The target is a bacterial DUF4440 domain-containing protein.

Target sequence: MLKTIIGCFLLFLATGISYAQDETSKQEIIELSKTKWQWMADKEADKLAELFDEKAVFVHMGGSWGKEQEVNIIRSGGIWYKKADIHEVSVEIIDNTAILLNRITLIAEVGGNEVTNPFEVTEVYIKKAEGWKLGSLSFTKLMGFGDQ

Starting minibinder sequence: SIYSEEKIEEILEGSEEKLKEMPQAIKNLFKWKKESGEDDPELTRKILRYLIMQYASEILELL

The two are predicted to dock like this:
């Protein structure tokens, strides 16, 4: 009886600690994503290169590419992420992985042409020894045709 | 939902206006490429595809 009560108490404490850590991590990821959008708008390519994992993959309209190409695009302004208006955000923590979805309106310059798009953007972060690293950024264009 | 004939016509007219802009948008891409010194042809092709998808996106909604 006493050993069972102690076991239930320790399990309860462990569950509470894990929940609190997940909620802290969600807030960290929300703030990190906002910072990432600002760095992209300001073309802070070196800071973004530190945030991006070496294996990071980026999915855009018309194609996908790796970290080196994305950093070069940001530095040169091949895609300039001028302003991301964030309308909704959600985060799920799965072990050492954070999946953030943000619904945004993005004002960008693509190859010298200003375009505005509604996106659902998926951001995947991996917790590593040096902190959270971005592993993937994926833009899904929200199509208005479904609003009939 | 199935678009009304009025909505389909509106989409087609909007798509025509965007498609008319595509030649200038492609010229802008190559002007930007020259001015920035970016010379990676694989990257250029992906950005060009992005622009093509951008300007054709509304007509693709009819599919």
């Amino acid at each position: 009886m006493l050993k069972t009560i102690i076991g239930c108490f320790l399990l309860f404490l462990a569950t509470g600690i894990s929940y609190a850590q997940d909620e802290t991590s969600k807030q960290e990821i929300i703030e990190l994503s906002k910072t990432k959008w600002q760095w992209m708008a300001d073309k802070e390519a070196d800071k973004l290169a530190e945030l991006f994992d070496e294996k990071a993959v980026f999915v855009h309209m018309g194609g996908s590419w790796g970290k080196e190409q994305e950093v070069n695009i940001i530095r040169s302004g091949g895609i300039w992420y001028k302003k991301a208006d964030i309308h909704e955000v959600s985060v799920e923590i799965i072990d050492n992985t954070a999946i953030l979805l943000n619904r945004i309106t993005l004002i960008a310059e693509v190859g010298g042409n200003e375009v505005t798009n509604p996106f659902e953007v998926t951001e995947v972060y991996i917790k590593k020894a040096e902190g959270w690293k971005l592993g993937s950024l994926s833009f899904t264009k929200l199509m208005g045709f479904g609003d009939q | 939902s199935i678009y009304s004939e009025e909505k389909i016509e509106e989409i087609l007219e909007g798509s025509e206006e965007k498609l008319k802009e595509m030649p200038q948008a492609i010229k802008n891409l190559f002007k930007w490429k020259k001015e920035s010194g970016e010379d990676d042809p694989e990257l250029t092709r992906k950005i060009l595809r992005y622009l093509i998808m951008q300007y054709a996106s509304e007509i693709l909604e009819l599919l």

The structures and changes in binding described here are computed, so they are plausible estimates rather than measurements.

## Variant 1: Y3L

Binder Y3, in the N-terminal loop, lies against target Q148 and hydrogen-bonds to it. With leucine there, predicted affinity is about the same, and the starting design remains the running best.

L3 makes no lasting contact, and binder K46 also loses its hydrogen bond to the backbone of target S64. Neither interaction seems to contribute much.

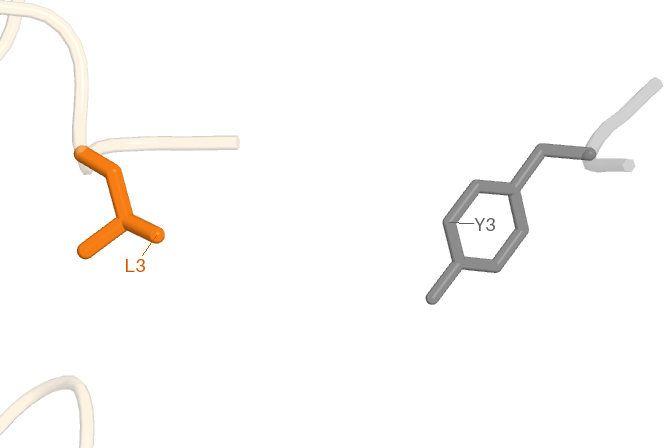
Y3L, with the old binder laid onto the new pose, the old side chain gray and the new one orange; target residues, blue in close-ups, are too distant to be drawn here. Throughout, dashed lines are the polar contacts of just the one model drawn; the text counts only contacts that most of the models share.

## Variant 2: S1N/N28H/M53D

Binder S1 is free of the target, N28 in helix 3 hydrogen-bonds to target N113, and M53 in helix 4 rests on target M61. Computed binding goes down, and the edits are dropped.

N1 stays free, while H28 keeps the bond to N113 and adds contact with target G112. D53 hardly reaches M61. Trading a methionine pairing for a short, charged side chain is a likely cost, though the edits are not separated.

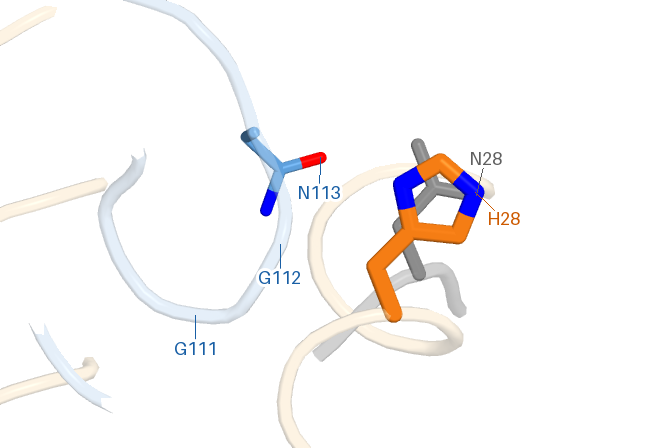
N28H beside target G111, G112 and N113.

## Variant 3: E38F/K46L

Binder E38, in a loop, only grazes target S76. K46 in helix 4 lies on target W65 and hydrogen-bonds to the backbone of S64. Predicted affinity rises, making this the running best.

F38 now sits against S76, and L46 keeps the W65 contact without the hydrogen bond. Both edits replace a charge with a nonpolar group that should be cheaper to bury, and either could account for the gain.

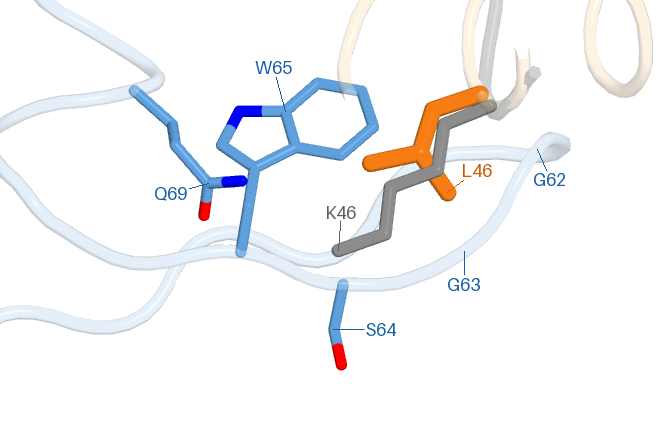
K46L with target G62, G63, S64, W65 and Q69.

## Variant 4: L43Q/L46M/Q54N

All three sites lie in binder helix 4. L43 touches target Q69, N72 and I73, L46 touches W65, and Q54 meets V115 and hydrogen-bonds to N117. Computed binding holds roughly level, so the running best stays.

Q43 hydrogen-bonds to target N72 and the backbone of Q69, M46 extends to G62 and G63, and N54 keeps both partners. The new bonds may only repay the cost of taking a polar group out of water, or the edits may offset one another.

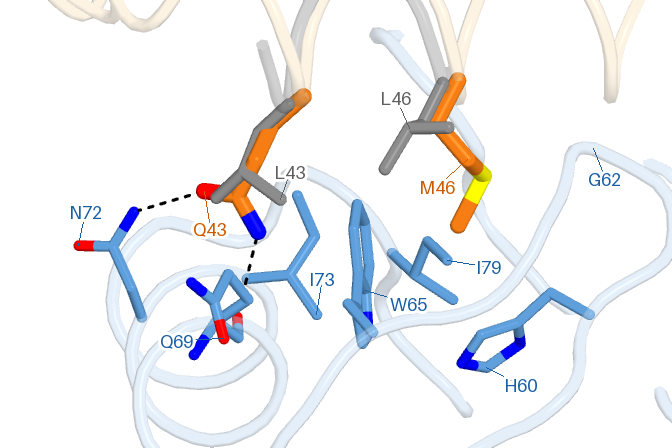
L43Q and L46M among target residues including G62, W65, Q69, N72 and I73.

## Variant 5: E42L

Binder E42, early in helix 4, just brushes target Q69. With leucine, computed binding goes up, and the edit is carried forward.

L42 has no steady partner, so its own contacts do not explain the gain. Elsewhere, binder S57 settles against target K141, and binder K18 is no longer close to that like charge, which may help indirectly.

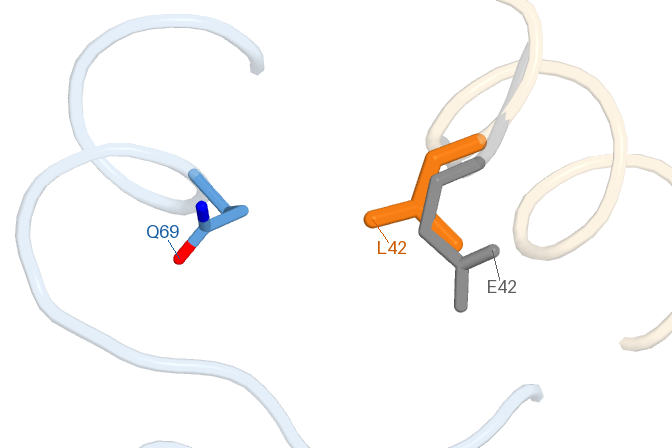
E42L near target Q69.

## Variant 6: F38L/L51Y/L60P

Binder F38 rests on target S76. In helix 4, L51 sits against target V110 and N113, while L60 scarcely reaches M143. Predicted affinity falls sharply, and none of the edits is kept.

No reliable pose emerges, so new contacts cannot be read. Proline may disrupt the helix, tyrosine may crowd the space L51 fills, and leucine may cover S76 less well, but their shares are unknown.

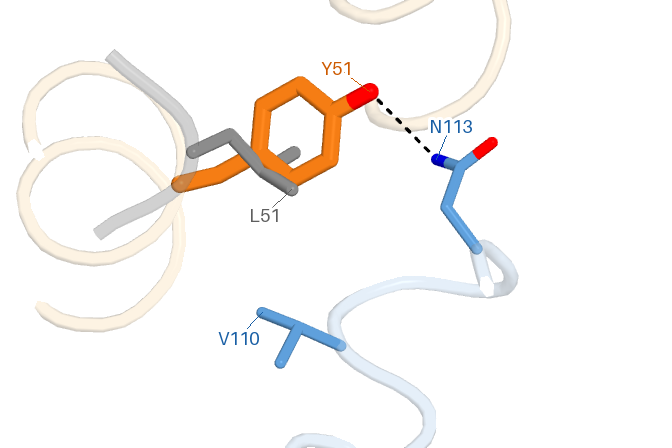
L51Y with target V110 and N113.

## Variant 7: G14K/T44S

Neither binder G14, in a loop, nor T44, in helix 4, has a steady partner on the target. Computed binding is essentially unchanged, and the running best stands.

The new residues also stay clear of the target, which fits the outcome. The backbone hydrogen bond between binder L29 and target G111 disappears without evident cost.

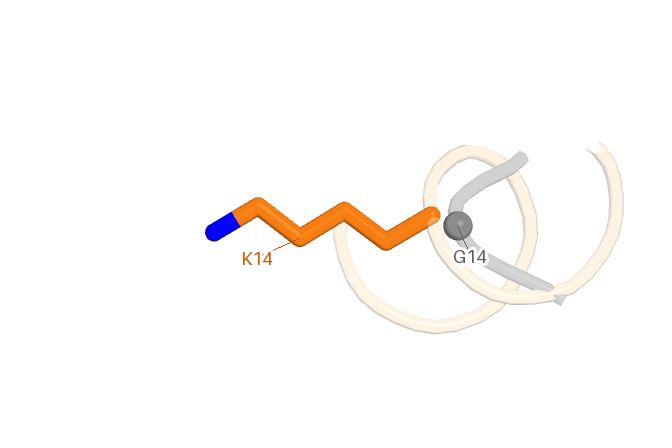
G14K, with no target residue near enough to be drawn.

## Variant 8: S36K/L42E/L46M

Binder S36 in helix 3 and L42 in helix 4 make no lasting target contact, while L46 lies on target W65. Predicted affinity rises, and this becomes the running best, with glutamate restored at position 42.

K36 and E42 stay off the target, but M46 spans W65 and Q69. Binder L43 gains target N72 and binder Y55 gains V115, while contacts with target K141 and M143 are lost. Flexible methionine may fit well beside the tryptophan, although L46M was also part of variant 4, which brought no gain, so the credit belongs to the set.

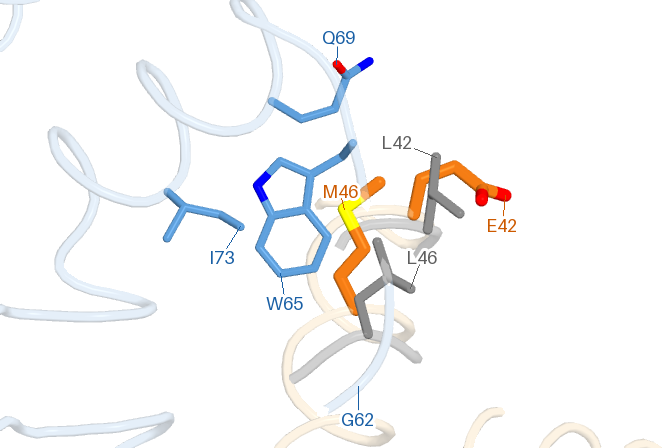
L46M and L42E with target G62, W65, Q69 and I73.

## Variant 9: R49F

Binder R49, in helix 4, lies against G62 in a target loop. Computed binding goes down steeply with this single edit, so arginine stays.

F49 makes only glancing contact with G62. Glycine leaves the backbone exposed, and a long, flexible, polar side chain probably suits that surface better than a rigid ring. Losing the positive charge may matter too, since the contact change alone is modest for so large an effect.

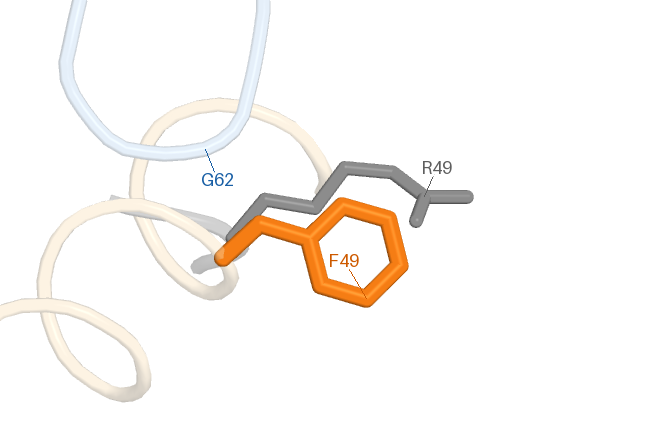
R49F beside target G62.

## Variant 10: L29T

In helix 3, binder L29 touches target G111, and their backbones share a hydrogen bond. Threonine lowers predicted affinity and is not adopted.

T29 still touches G111 and hydrogen-bonds to its backbone and to target N113, but binder N28 no longer nestles against N113. The new polar bonds apparently fail to make up for leucine's larger nonpolar surface and the disturbed neighbour.

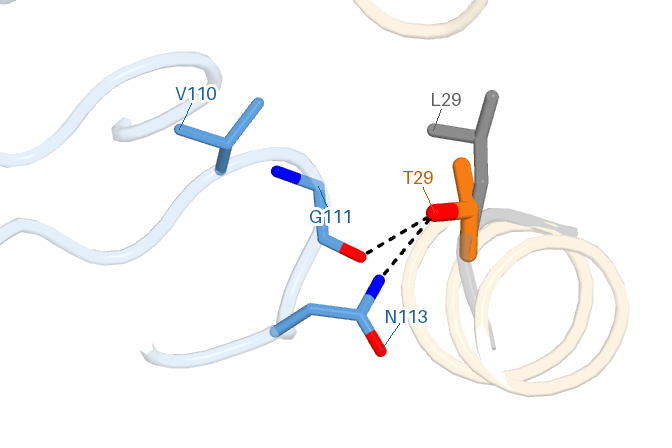
L29T with target V110, G111 and N113.

## Variant 11: A25T

Binder A25, in helix 3, hydrogen-bonds through its backbone to target N113. Predicted affinity falls a long way, and alanine is retained.

T25 keeps that bond and adds contact with N113, while the backbone bond from binder L29 to target G111 is lost. Variant 7 lost that bond harmlessly, so it cannot be the whole explanation. A β-branched residue may crowd this close approach, and it also favors a helix less than alanine does.

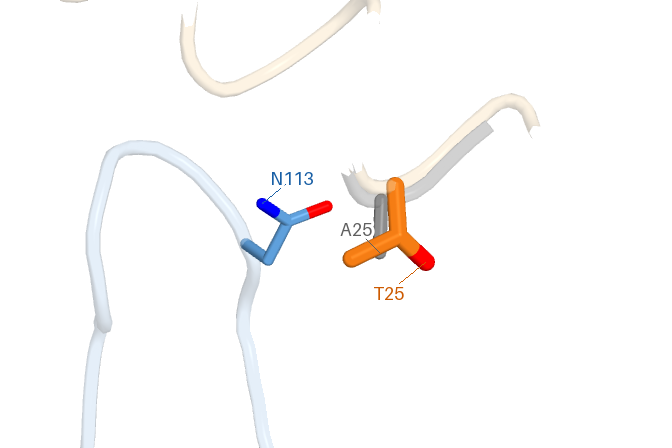
A25T next to target N113.

## Variant 12: W32I

Binder W32, in helix 3, spreads across target G77, G78, G111 and G112. With isoleucine, computed binding goes down, leaving the running best as it was.

I32 reaches only G111 and G112. The broad, flat indole seems suited to bridging two glycine-rich loops, whereas the compact isoleucine covers just one.

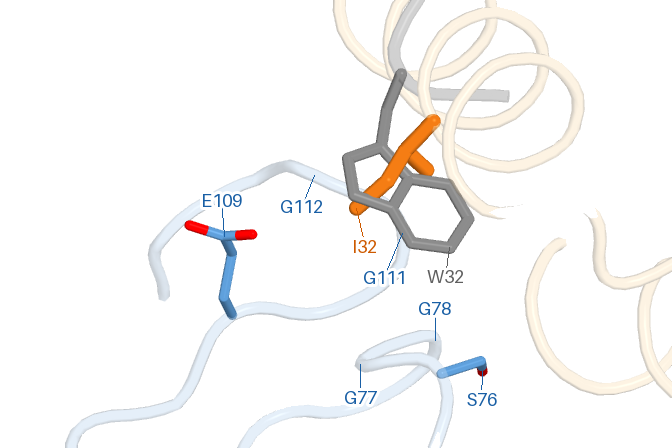
W32I with target S76, G77, G78, E109, G111 and G112.

## Variant 13: A25H/M46F

Binder A25 makes its backbone bond to target N113, and M46 lies on target W65 and Q69. Predicted affinity falls, and both edits are set aside.

H25 preserves the bond. F46 leaves Q69 and covers target H60 and G62 through W65, so broader contact does not ensure a better design. Given A25T, extra bulk at position 25 is a plausible cost, and phenylalanine cannot be judged separately.

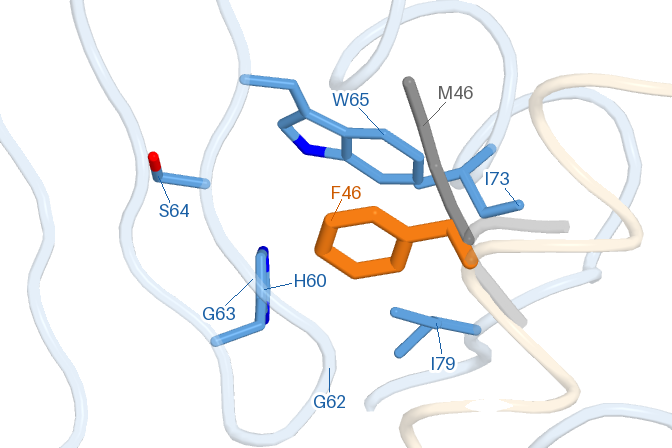
M46F among target residues including H60, G62, G63, S64 and W65.

## Variant 14: N28Y

Binder N28 both touches and hydrogen-bonds to target N113. Computed binding goes down with tyrosine, so asparagine remains.

Y28 lies on target G112 and gives up N113. A new salt bridge from binder E61 to target K141 does not compensate. The short amide probably places its polar atoms at a better distance for N113 than the long ring can.

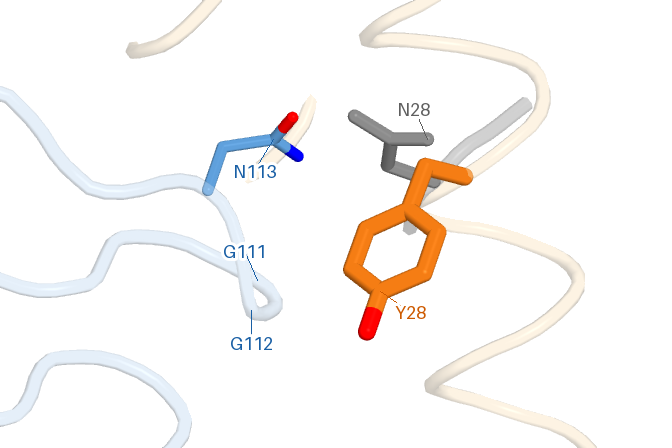
N28Y beside target G111, G112 and N113.

## Variant 15: L19I/L29F/F38L

Binder L19 in helix 2 has no steady target contact, L29 touches and bonds to target G111, and F38 rests on target S76. Together the edits lower predicted affinity, and they are discarded.

I19 remains off the interface, F29 touches G111 without the backbone bond, and L38 loses S76. Either interface change could be responsible, as could an effect of I19 on the binder's fold.

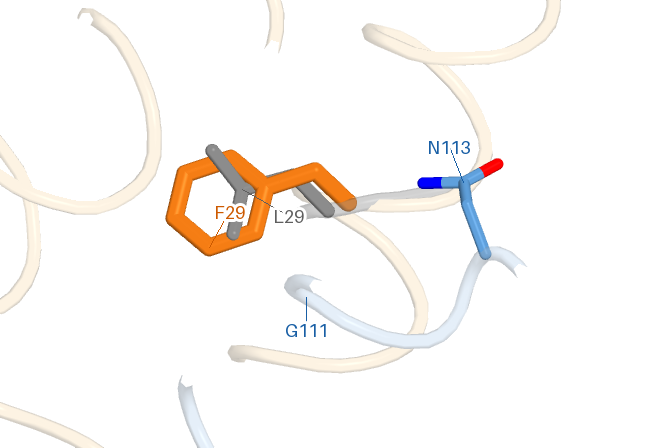
L29F with target G111 and N113.

## Variant 16: Q54H

Binder Q54 lies against target M61 and V115 and hydrogen-bonds to N117. Predicted affinity falls with histidine, and glutamine is kept.

H54 retains V115 and the N117 bond but loses M61, and binder Y55 comes off V115. A stiff ring may be less able than glutamine to serve all these neighbours, though the shorter asparagine was tolerated alongside other edits in variant 4.

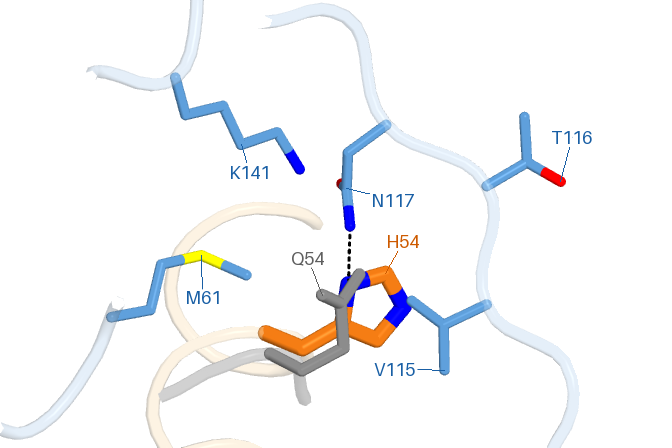
Q54H with target M61, V115, T116, N117 and K141.

## The final design

The best design overall is variant 8, which differs from the start by S36K/E38F/K46M and has far higher predicted affinity.

Final sequence: SIYSEEKIEEILEGSEEKLKEMPQAIKNLFKWKKEKGFDDPELTRMILRYLIMQYASEILELL

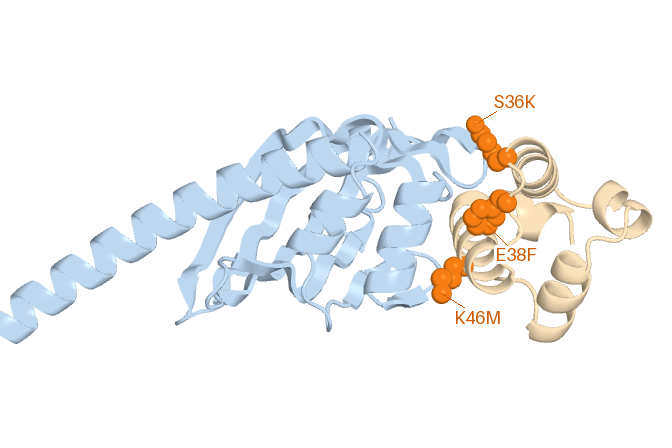
The whole final complex, with the target pale blue, the binder pale orange and the side chains that differ from the start as orange spheres.

## What the target wants

The predictions favor a binder whose helix 3 fits closely against the target's glycine-rich loops. That means small alanine at 25 and hydrogen-bonding asparagine at 28 beside target N113, leucine at 29 on G111, and a broad tryptophan at 32 bridging the loops. Phenylalanine at binder 38, over target S76, and methionine at 46, over W65 and Q69, also appear favorable, though neither was tested alone.

Helix 4 supplies most of the remaining interface. Binder R49 is strongly preferred to phenylalanine against target G62, and Q54 combines packing with a bond to target N117. Binder L43, I47, Y50, L51, M53 and Y55 form a largely nonpolar face over target M61, I73, I79, V110 and V115, although their roles rest on modelled contacts and, for some, combined edits.

The predictions argue most strongly against threonine at binder 25 and phenylalanine at 49, and they cast suspicion on aspartate at 53, tyrosine at 51 and proline within helix 4. Binder positions 3, 14 and 44 appear tolerant of the edits tried. Extra hydrogen bonds are a poor guide on their own: the one from binder S57 to target K141 returns in several variants with lower predicted affinity, so preserving the close fit around the target's loops seems to matter more.